# Mutations in a minibinder against a GNAT family N-acetyltransferase

The target is a GNAT family N-acetyltransferase from Microbulbifer agarilyticus.

Target sequence: MNFDFETSRLVVTELTADGAVSDRTGLLLEIPEILTPAVVAYLPPHFSGICSSQDAEAWLDRMYSESHLLLVTARVDKTPVGFLFVHVGQERDAHIGFLLRESHWGQGLASELLRGFIDEVRESRTLRTLIGGVSLENTQSQRLFEKLDFSKRIDSQMDTLFYEIALEKSDV

Starting binder sequence: MSLAELVKRFVPWPKSEEGKRAYAEIRRRVKGLSDEEKVRLVRRAFREAGISDPFNFYLLMIYLLNGREDIDNMPPAFYA

All structures and mutational effects described here come from computation, not experiment.

## Helix 4 and its surroundings

In round 1, the binder mutations Tyr58Phe and Tyr79Ile together appear to compromise predicted binding. They remove a hydroxyl from helix 4 and an aromatic ring from the C-terminal loop. Neither this variant nor the starting design can be placed reliably on the target, so contacts offer no explanation. The starting design remains the reference, meaning the best design so far and the basis for the next round.

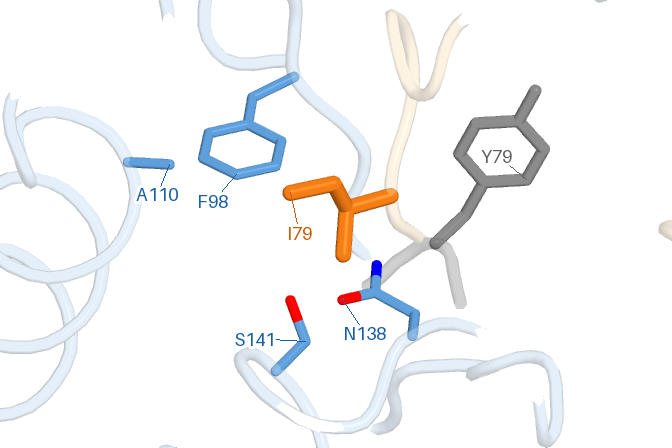
Tyr79Ile near target Phe98, Asn138 and Ser141, with the old binder laid onto the new pose, the old side chain in gray, the new one in orange and target residues in blue. Here and below, any dashes link polar atoms that lie close in one sampled model; the text counts only contacts that most of the models share.

With Val39Ala and Phe55Gln in round 2, the binder is expected to bind less tightly. Both mutations remove hydrophobic surface, from helix 3 and helix 4 respectively. The binding mode is still uncertain, so the loss cannot be traced to any contact, and neither mutation is kept.

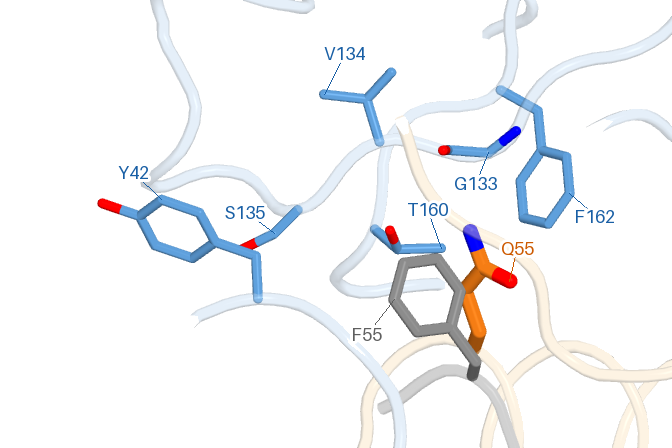
Phe55Gln with target Tyr42, Gly133, Val134 and Phe162.

Round 3 introduces Tyr58His and Asn73Asp, and the predicted effect is favorable for binding. The binder now adopts a well-defined pose. Its His58 rests against target Met158 and Phe162 and hydrogen-bonds to target Thr160, while its loop residue Asp73 only grazes target His87 and Gln90. A compact ring that both packs and hydrogen-bonds plausibly suits this partly polar patch, although neither mutation is tested alone. Both enter the reference.

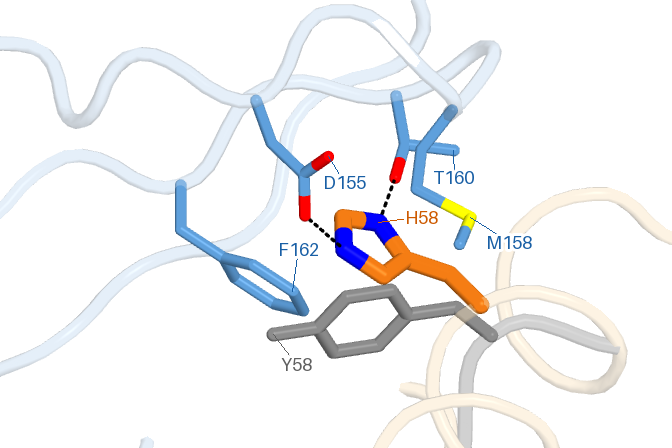
Tyr58His with target Asp155, Met158, Thr160 and Phe162.

## The C-terminal loop

Tyr79Phe, in round 4, appears inconsequential for predicted binding. The tyrosine lies against target Tyr42, Leu43 and Pro44, whereas the phenylalanine lies against target Gly132, Gly133 and Phe162. Binder Phe78 loses its packing with target His95, and the backbone of binder Ala80 loses a hydrogen bond to target Ser141. The new ring contacts may offset these losses. The reference keeps Tyr79.

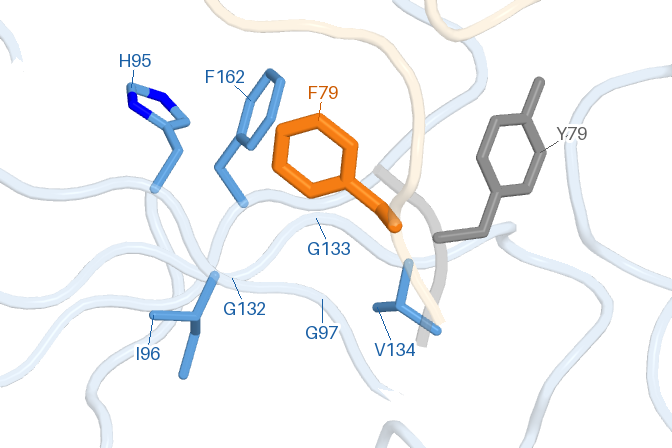
Tyr79Phe with target His95, Gly132, Gly133 and Phe162.

Relative to the reference, the round 5 pair, Pro75Leu and Phe78Met, is predicted to bind far worse. Beforehand, binder Pro75 contacts target His87 and His95, and binder Phe78 nestles among target Ser67, Phe85, His87, His95, Ile96 and Gly97. Afterward, no reliable pose emerges. Replacing a rigid proline and a flat ring with flexible side chains may loosen the loop's fit against the target's strands. The pair is dropped.

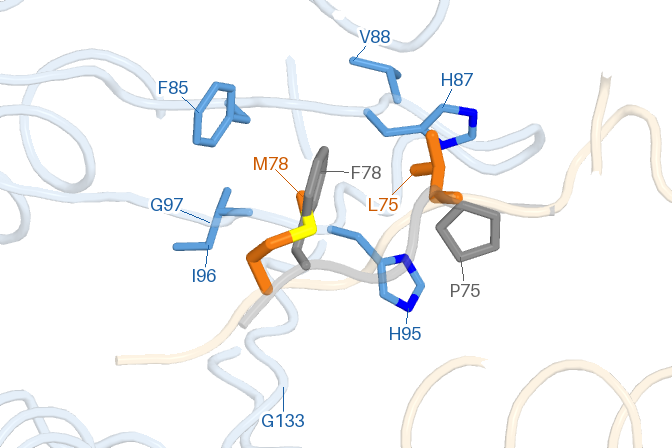
Phe78Met and Pro75Leu, with the variant laid onto the earlier design's pose near target Phe85, His87 and His95.

When introduced in round 6, Pro76Gln has essentially no effect on modelled binding. The proline touches target Glu66 and His87, and the glutamine retains only Glu66. Binder Asp53, Phe55 and Ile62 gain packing with target Pro45, Pro44 and Phe162, respectively, while binder Phe78 loses target Gly97 and binder Ala80 loses its backbone bond to target Ser141. These changes seem to balance, and Pro76 stays.

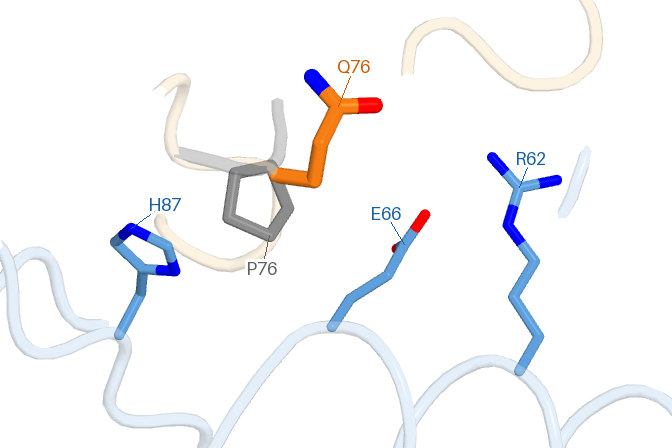
Pro76Gln with target Arg62, Glu66 and His87.

In round 7, Pro76Glu with Tyr79Lys appears to compromise predicted binding severely. The variant has no dependable placement, so only the old contacts offer clues. The new glutamate would sit beside target Glu66, where like charges could repel, and the lysine would replace a ring packed against the largely nonpolar target residues Tyr42, Leu43 and Pro44. Either could be responsible, and neither is retained.

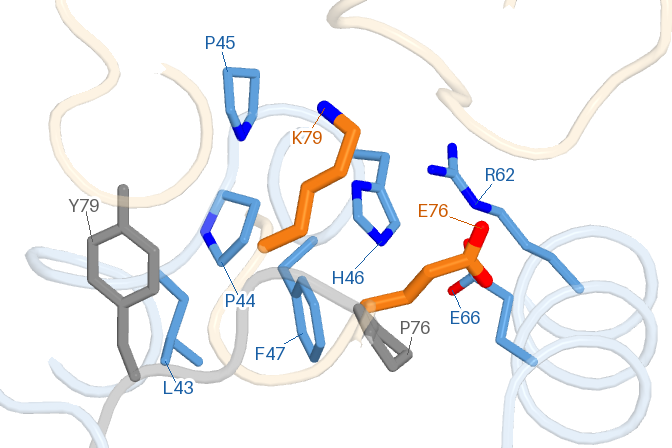
Tyr79Lys and Pro76Glu, with the variant laid onto the earlier design's pose near target Leu43, Pro44 and Glu66.

With Pro14Asp and Tyr79Val in round 8, the binder is expected to bind much less tightly. The pose again becomes uncertain. Binder Pro14, in the loop after helix 1, only brushes target Arg62 in the reference, though its rigidity could matter to the fold. Valine may be too short to cover the surface that binder Tyr79 occupies. The effects cannot be separated, and the reference is unchanged.

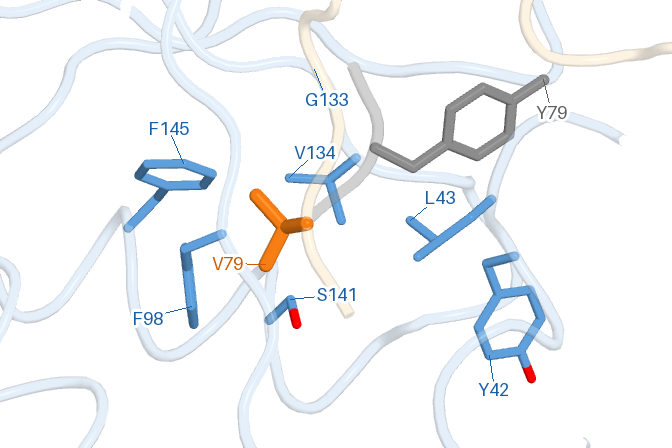
Tyr79Val with target Tyr42, Leu43, Phe98 and Gly133.

Round 9 combines Tyr79Trp and Ala80Lys, and the computed effect is favorable for binding. The tryptophan keeps the tyrosine's contacts with target Tyr42, Leu43 and Pro44. The alanine packs with target Phe98 and Phe145 and bonds through its backbone to target Gly133, Asn138 and Ser141, whereas the lysine lies along target Leu43 and Phe98.

In helix 4, binder His58 gains packing with target Thr160 as binder Pro54 loses it, and binder Phe55 parts from target Ser135. The larger terminal side chains may cover enough nonpolar surface to outweigh the lost hydrogen bonds. Both mutations are carried forward.

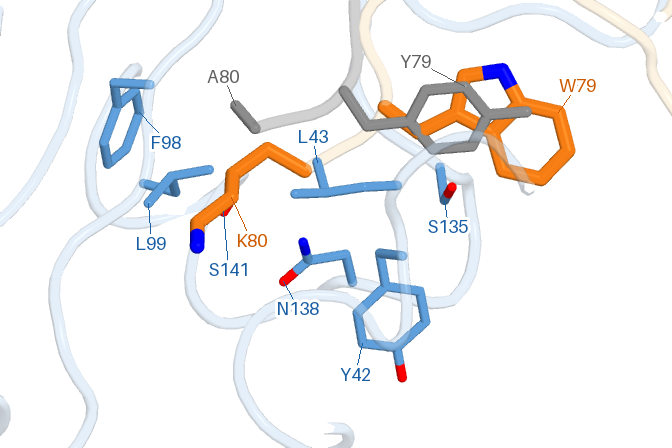
Ala80Lys and Tyr79Trp with target Tyr42, Leu43, Phe98 and Ser141.

## The N-terminal contact and the target's strands

When introduced together in round 10, Pro12Asp and Leu59Phe improve predicted binding. Binder position 12, in helix 1, makes a backbone hydrogen bond to target Arg62 with either residue. In helix 4, Leu59 has no consistent partner, but Phe59 reaches target His95 and Phe162. The added aromatic packing is a plausible cause, although an aspartate near the arginine could also help electrostatically. Both join the reference.

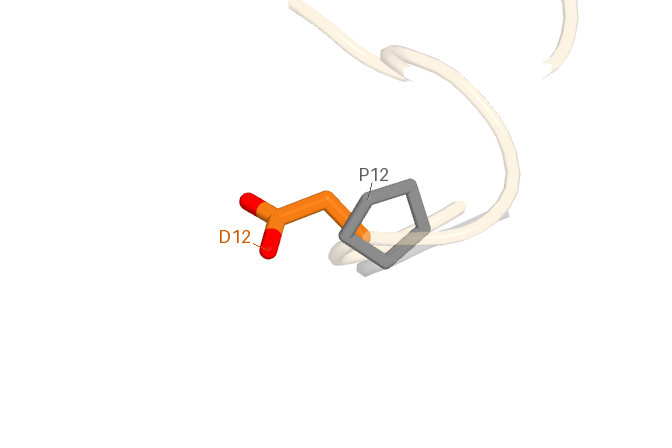
Pro12Asp, with no target residue close enough to be drawn.

Relative to this reference, Trp13Tyr with His58Tyr in round 11 is predicted to bind far worse. Binder Tyr13 still leans on target Arg62 but lacks the tryptophan's hydrogen bond to target Glu66. Binder Tyr58 keeps target Met158 and Phe162 but loses Asp155 and Thr160, including the hydrogen bond to the latter. This suggests that the placement of a ring nitrogen matters at one or both sites. The pair is discarded.

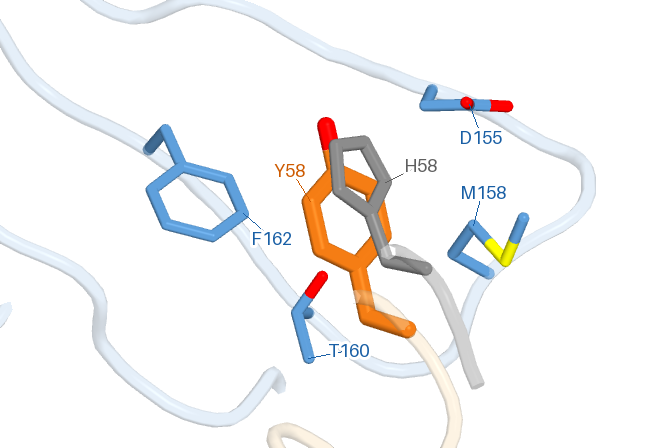
His58Tyr with target Asp155, Met158, Thr160 and Phe162.

Trp13Tyr with Pro76Phe, in round 12, appears highly detrimental to modelled binding. No trustworthy pose remains. The bond from binder Trp13 to target Glu66 is presumably lost again, and a bulky ring may fit poorly where binder Pro76 meets target Glu66 and His87. Trp13Tyr is common to this large loss and the previous one, but it is not isolated in either. The reference stands.

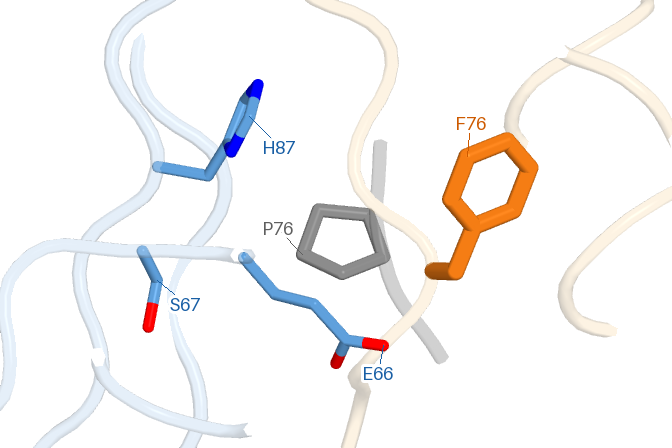
Pro76Phe with target Glu66, Ser67 and His87.

In round 13, Phe78Tyr alone appears to compromise predicted binding sharply. The phenylalanine sits among target Phe47, Phe85, His95, Ile96 and Gly97, while the tyrosine contacts only target Glu66 and Phe85. Binder Arg43 also loses its hydrogen bond to the backbone of target Gln157. The pocket seems to accommodate the added hydroxyl poorly, displacing the ring from the strand. Phe78 is retained.

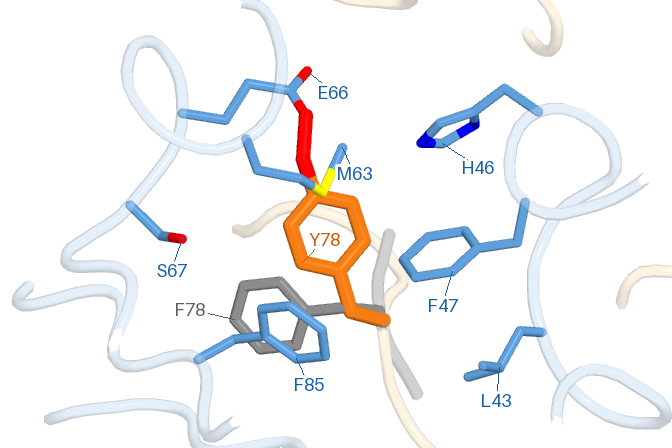
Phe78Tyr with target Phe47, Met63, Glu66 and Phe85.

With Trp13Asp and Asp73Ser in round 14, the binder is expected to bind less tightly. Binder Asp13 makes no lasting contact where the tryptophan engages target Arg62 and Glu66. Binder Asp73 by now hydrogen-bonds to target Gln90, whereas the serine merely skims target His87.

The pose also shifts. Binder Val39 meets target Ile154, and binder Arg43 trades the backbone of target Gln157 for those of Ile154 and Ser156. Binder Asp12 loses its bond to target Arg62, and binder Phe55 leaves target Gly133. The gains apparently fail to compensate, and neither mutation is kept.

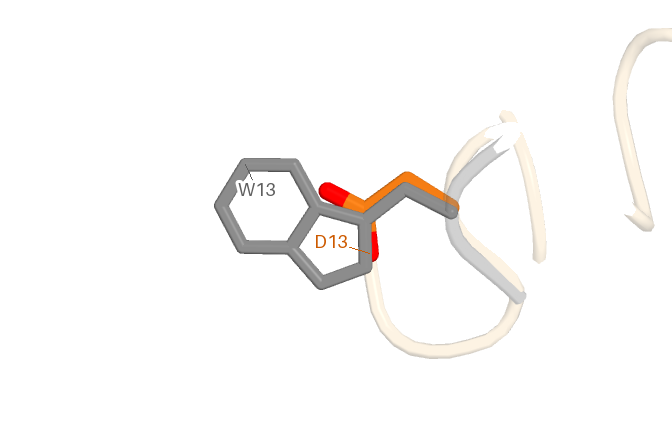
Trp13Asp, with the old binder laid onto the new pose and no target residue near enough to be drawn.

## The ends of helix 4 and the C-terminus

Round 15 introduces Pro54Gln, and the predicted effect is favorable for binding. At the start of helix 4, the proline has only marginal contact with target Met158, Asp159 and Thr160. The glutamine packs against that threonine, and binder Phe78 regains contact with target Ser67. The longer side chain may close a small gap, or removing proline may let the backbone settle. Gln54 becomes part of the reference.

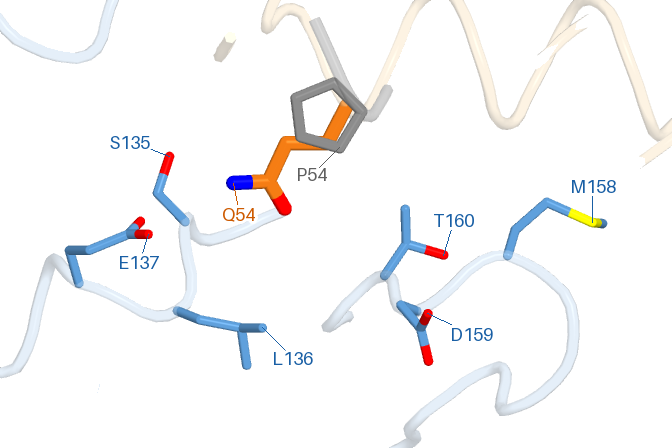
Pro54Gln with target Glu137, Met158, Asp159 and Thr160.

Leu65Glu with Trp79Phe, in round 16, appears detrimental to computed binding. In helix 4, Glu65 forms a hydrogen bond to target Gln157, which the leucine hardly reaches. Binder Trp79 in the current reference packs against target Gly133 and hydrogen-bonds to its backbone. Phenylalanine, lacking the indole NH, keeps only the packing. That loss, or the cost of partly burying a glutamate, may outweigh the new bond. Both mutations are set aside.

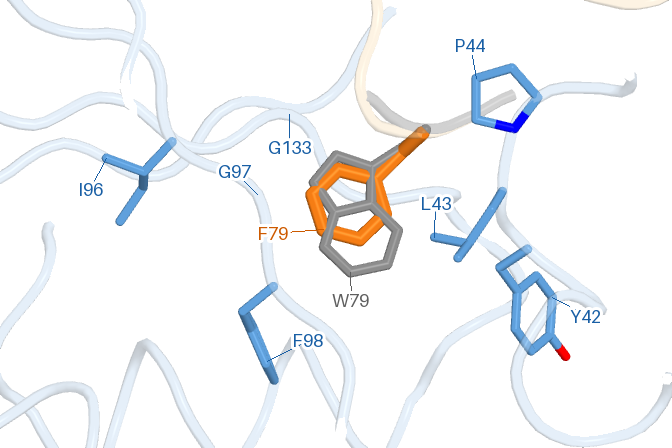
Trp79Phe with target Tyr42, Leu43, Phe98 and Gly133.

Relative to the reference, Phe78Tyr with Lys80Asn in round 17 is predicted to bind worse. Binder Tyr78 again leaves target His95, Ile96 and Gly97, settling among target Phe47, Met63, Glu66 and Phe85 with a hydrogen bond to the glutamate. Binder Lys80 bonds to the backbone of target Ala41 and Tyr42 and packs with Tyr42 and Leu43. The asparagine instead packs with target Phe98 and Phe145 and bonds to target Ile96, Phe98, Gly133, Ser135 and Asn138, mostly at their backbones.

Binder Gln54 gains a bond to target Glu137, while binder Trp79 loses its bond to target Gly133. The loss is milder than with Phe78Tyr alone, hinting at partial compensation, although the references differ. Neither mutation is adopted.

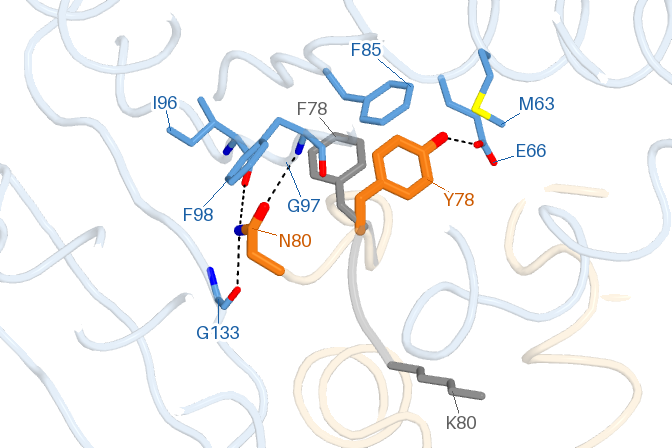
Phe78Tyr and Lys80Asn with target Glu66, Phe85, Ile96, Phe98 and Gly133.

## The interface as a whole

The best design is the reference established in round 15. It carries Pro12Asp, Pro54Gln, Tyr58His, Leu59Phe, Asn73Asp, Tyr79Trp and Ala80Lys, has a confidently modelled interface, and is predicted to bind far better than the starting design.

Final binder sequence: MSLAELVKRFVDWPKSEEGKRAYAEIRRRVKGLSDEEKVRLVRRAFREAGISDQFNFHFLMIYLLNGREDIDDMPPAFWK

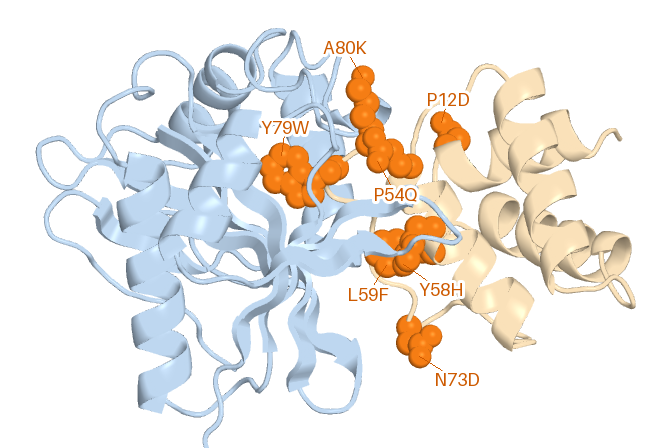
The whole final complex, with the target in pale blue, the binder in pale orange and the side chains that differ from the start as orange spheres.

The predictions favor a binder that covers the target's strands with rings. On helix 4, this means a histidine at position 58 that packs with target Met158 and Phe162 and bonds to target Thr160, flanked by phenylalanines at 55 and 59. Glutamine is preferred to proline at 54. Binder Phe57 and Met61 further enclose target Met158, while binder Val39 and Arg43 hold target Gln157.

In the C-terminal loop, the clearest predicted preference is for phenylalanine at 78, seated against target Phe85, His95, Ile96 and Gly97 and preceded by prolines at 75 and 76. Position 79 appears to want an aromatic residue, best of all tryptophan paired with Lys80. Near the other end of the binder, Trp13 provides packing with target Arg62 and a hydrogen bond to target Glu66.

The predictions argue against adding a hydroxyl at binder position 78. On the weaker evidence of paired mutations, they also disfavor replacing Trp13 or His58, placing a nonaromatic residue at 79, and putting glutamate or phenylalanine at 76, where glutamine is tolerated. New hydrogen bonds do not by themselves improve predicted binding when the existing rings lose their fit.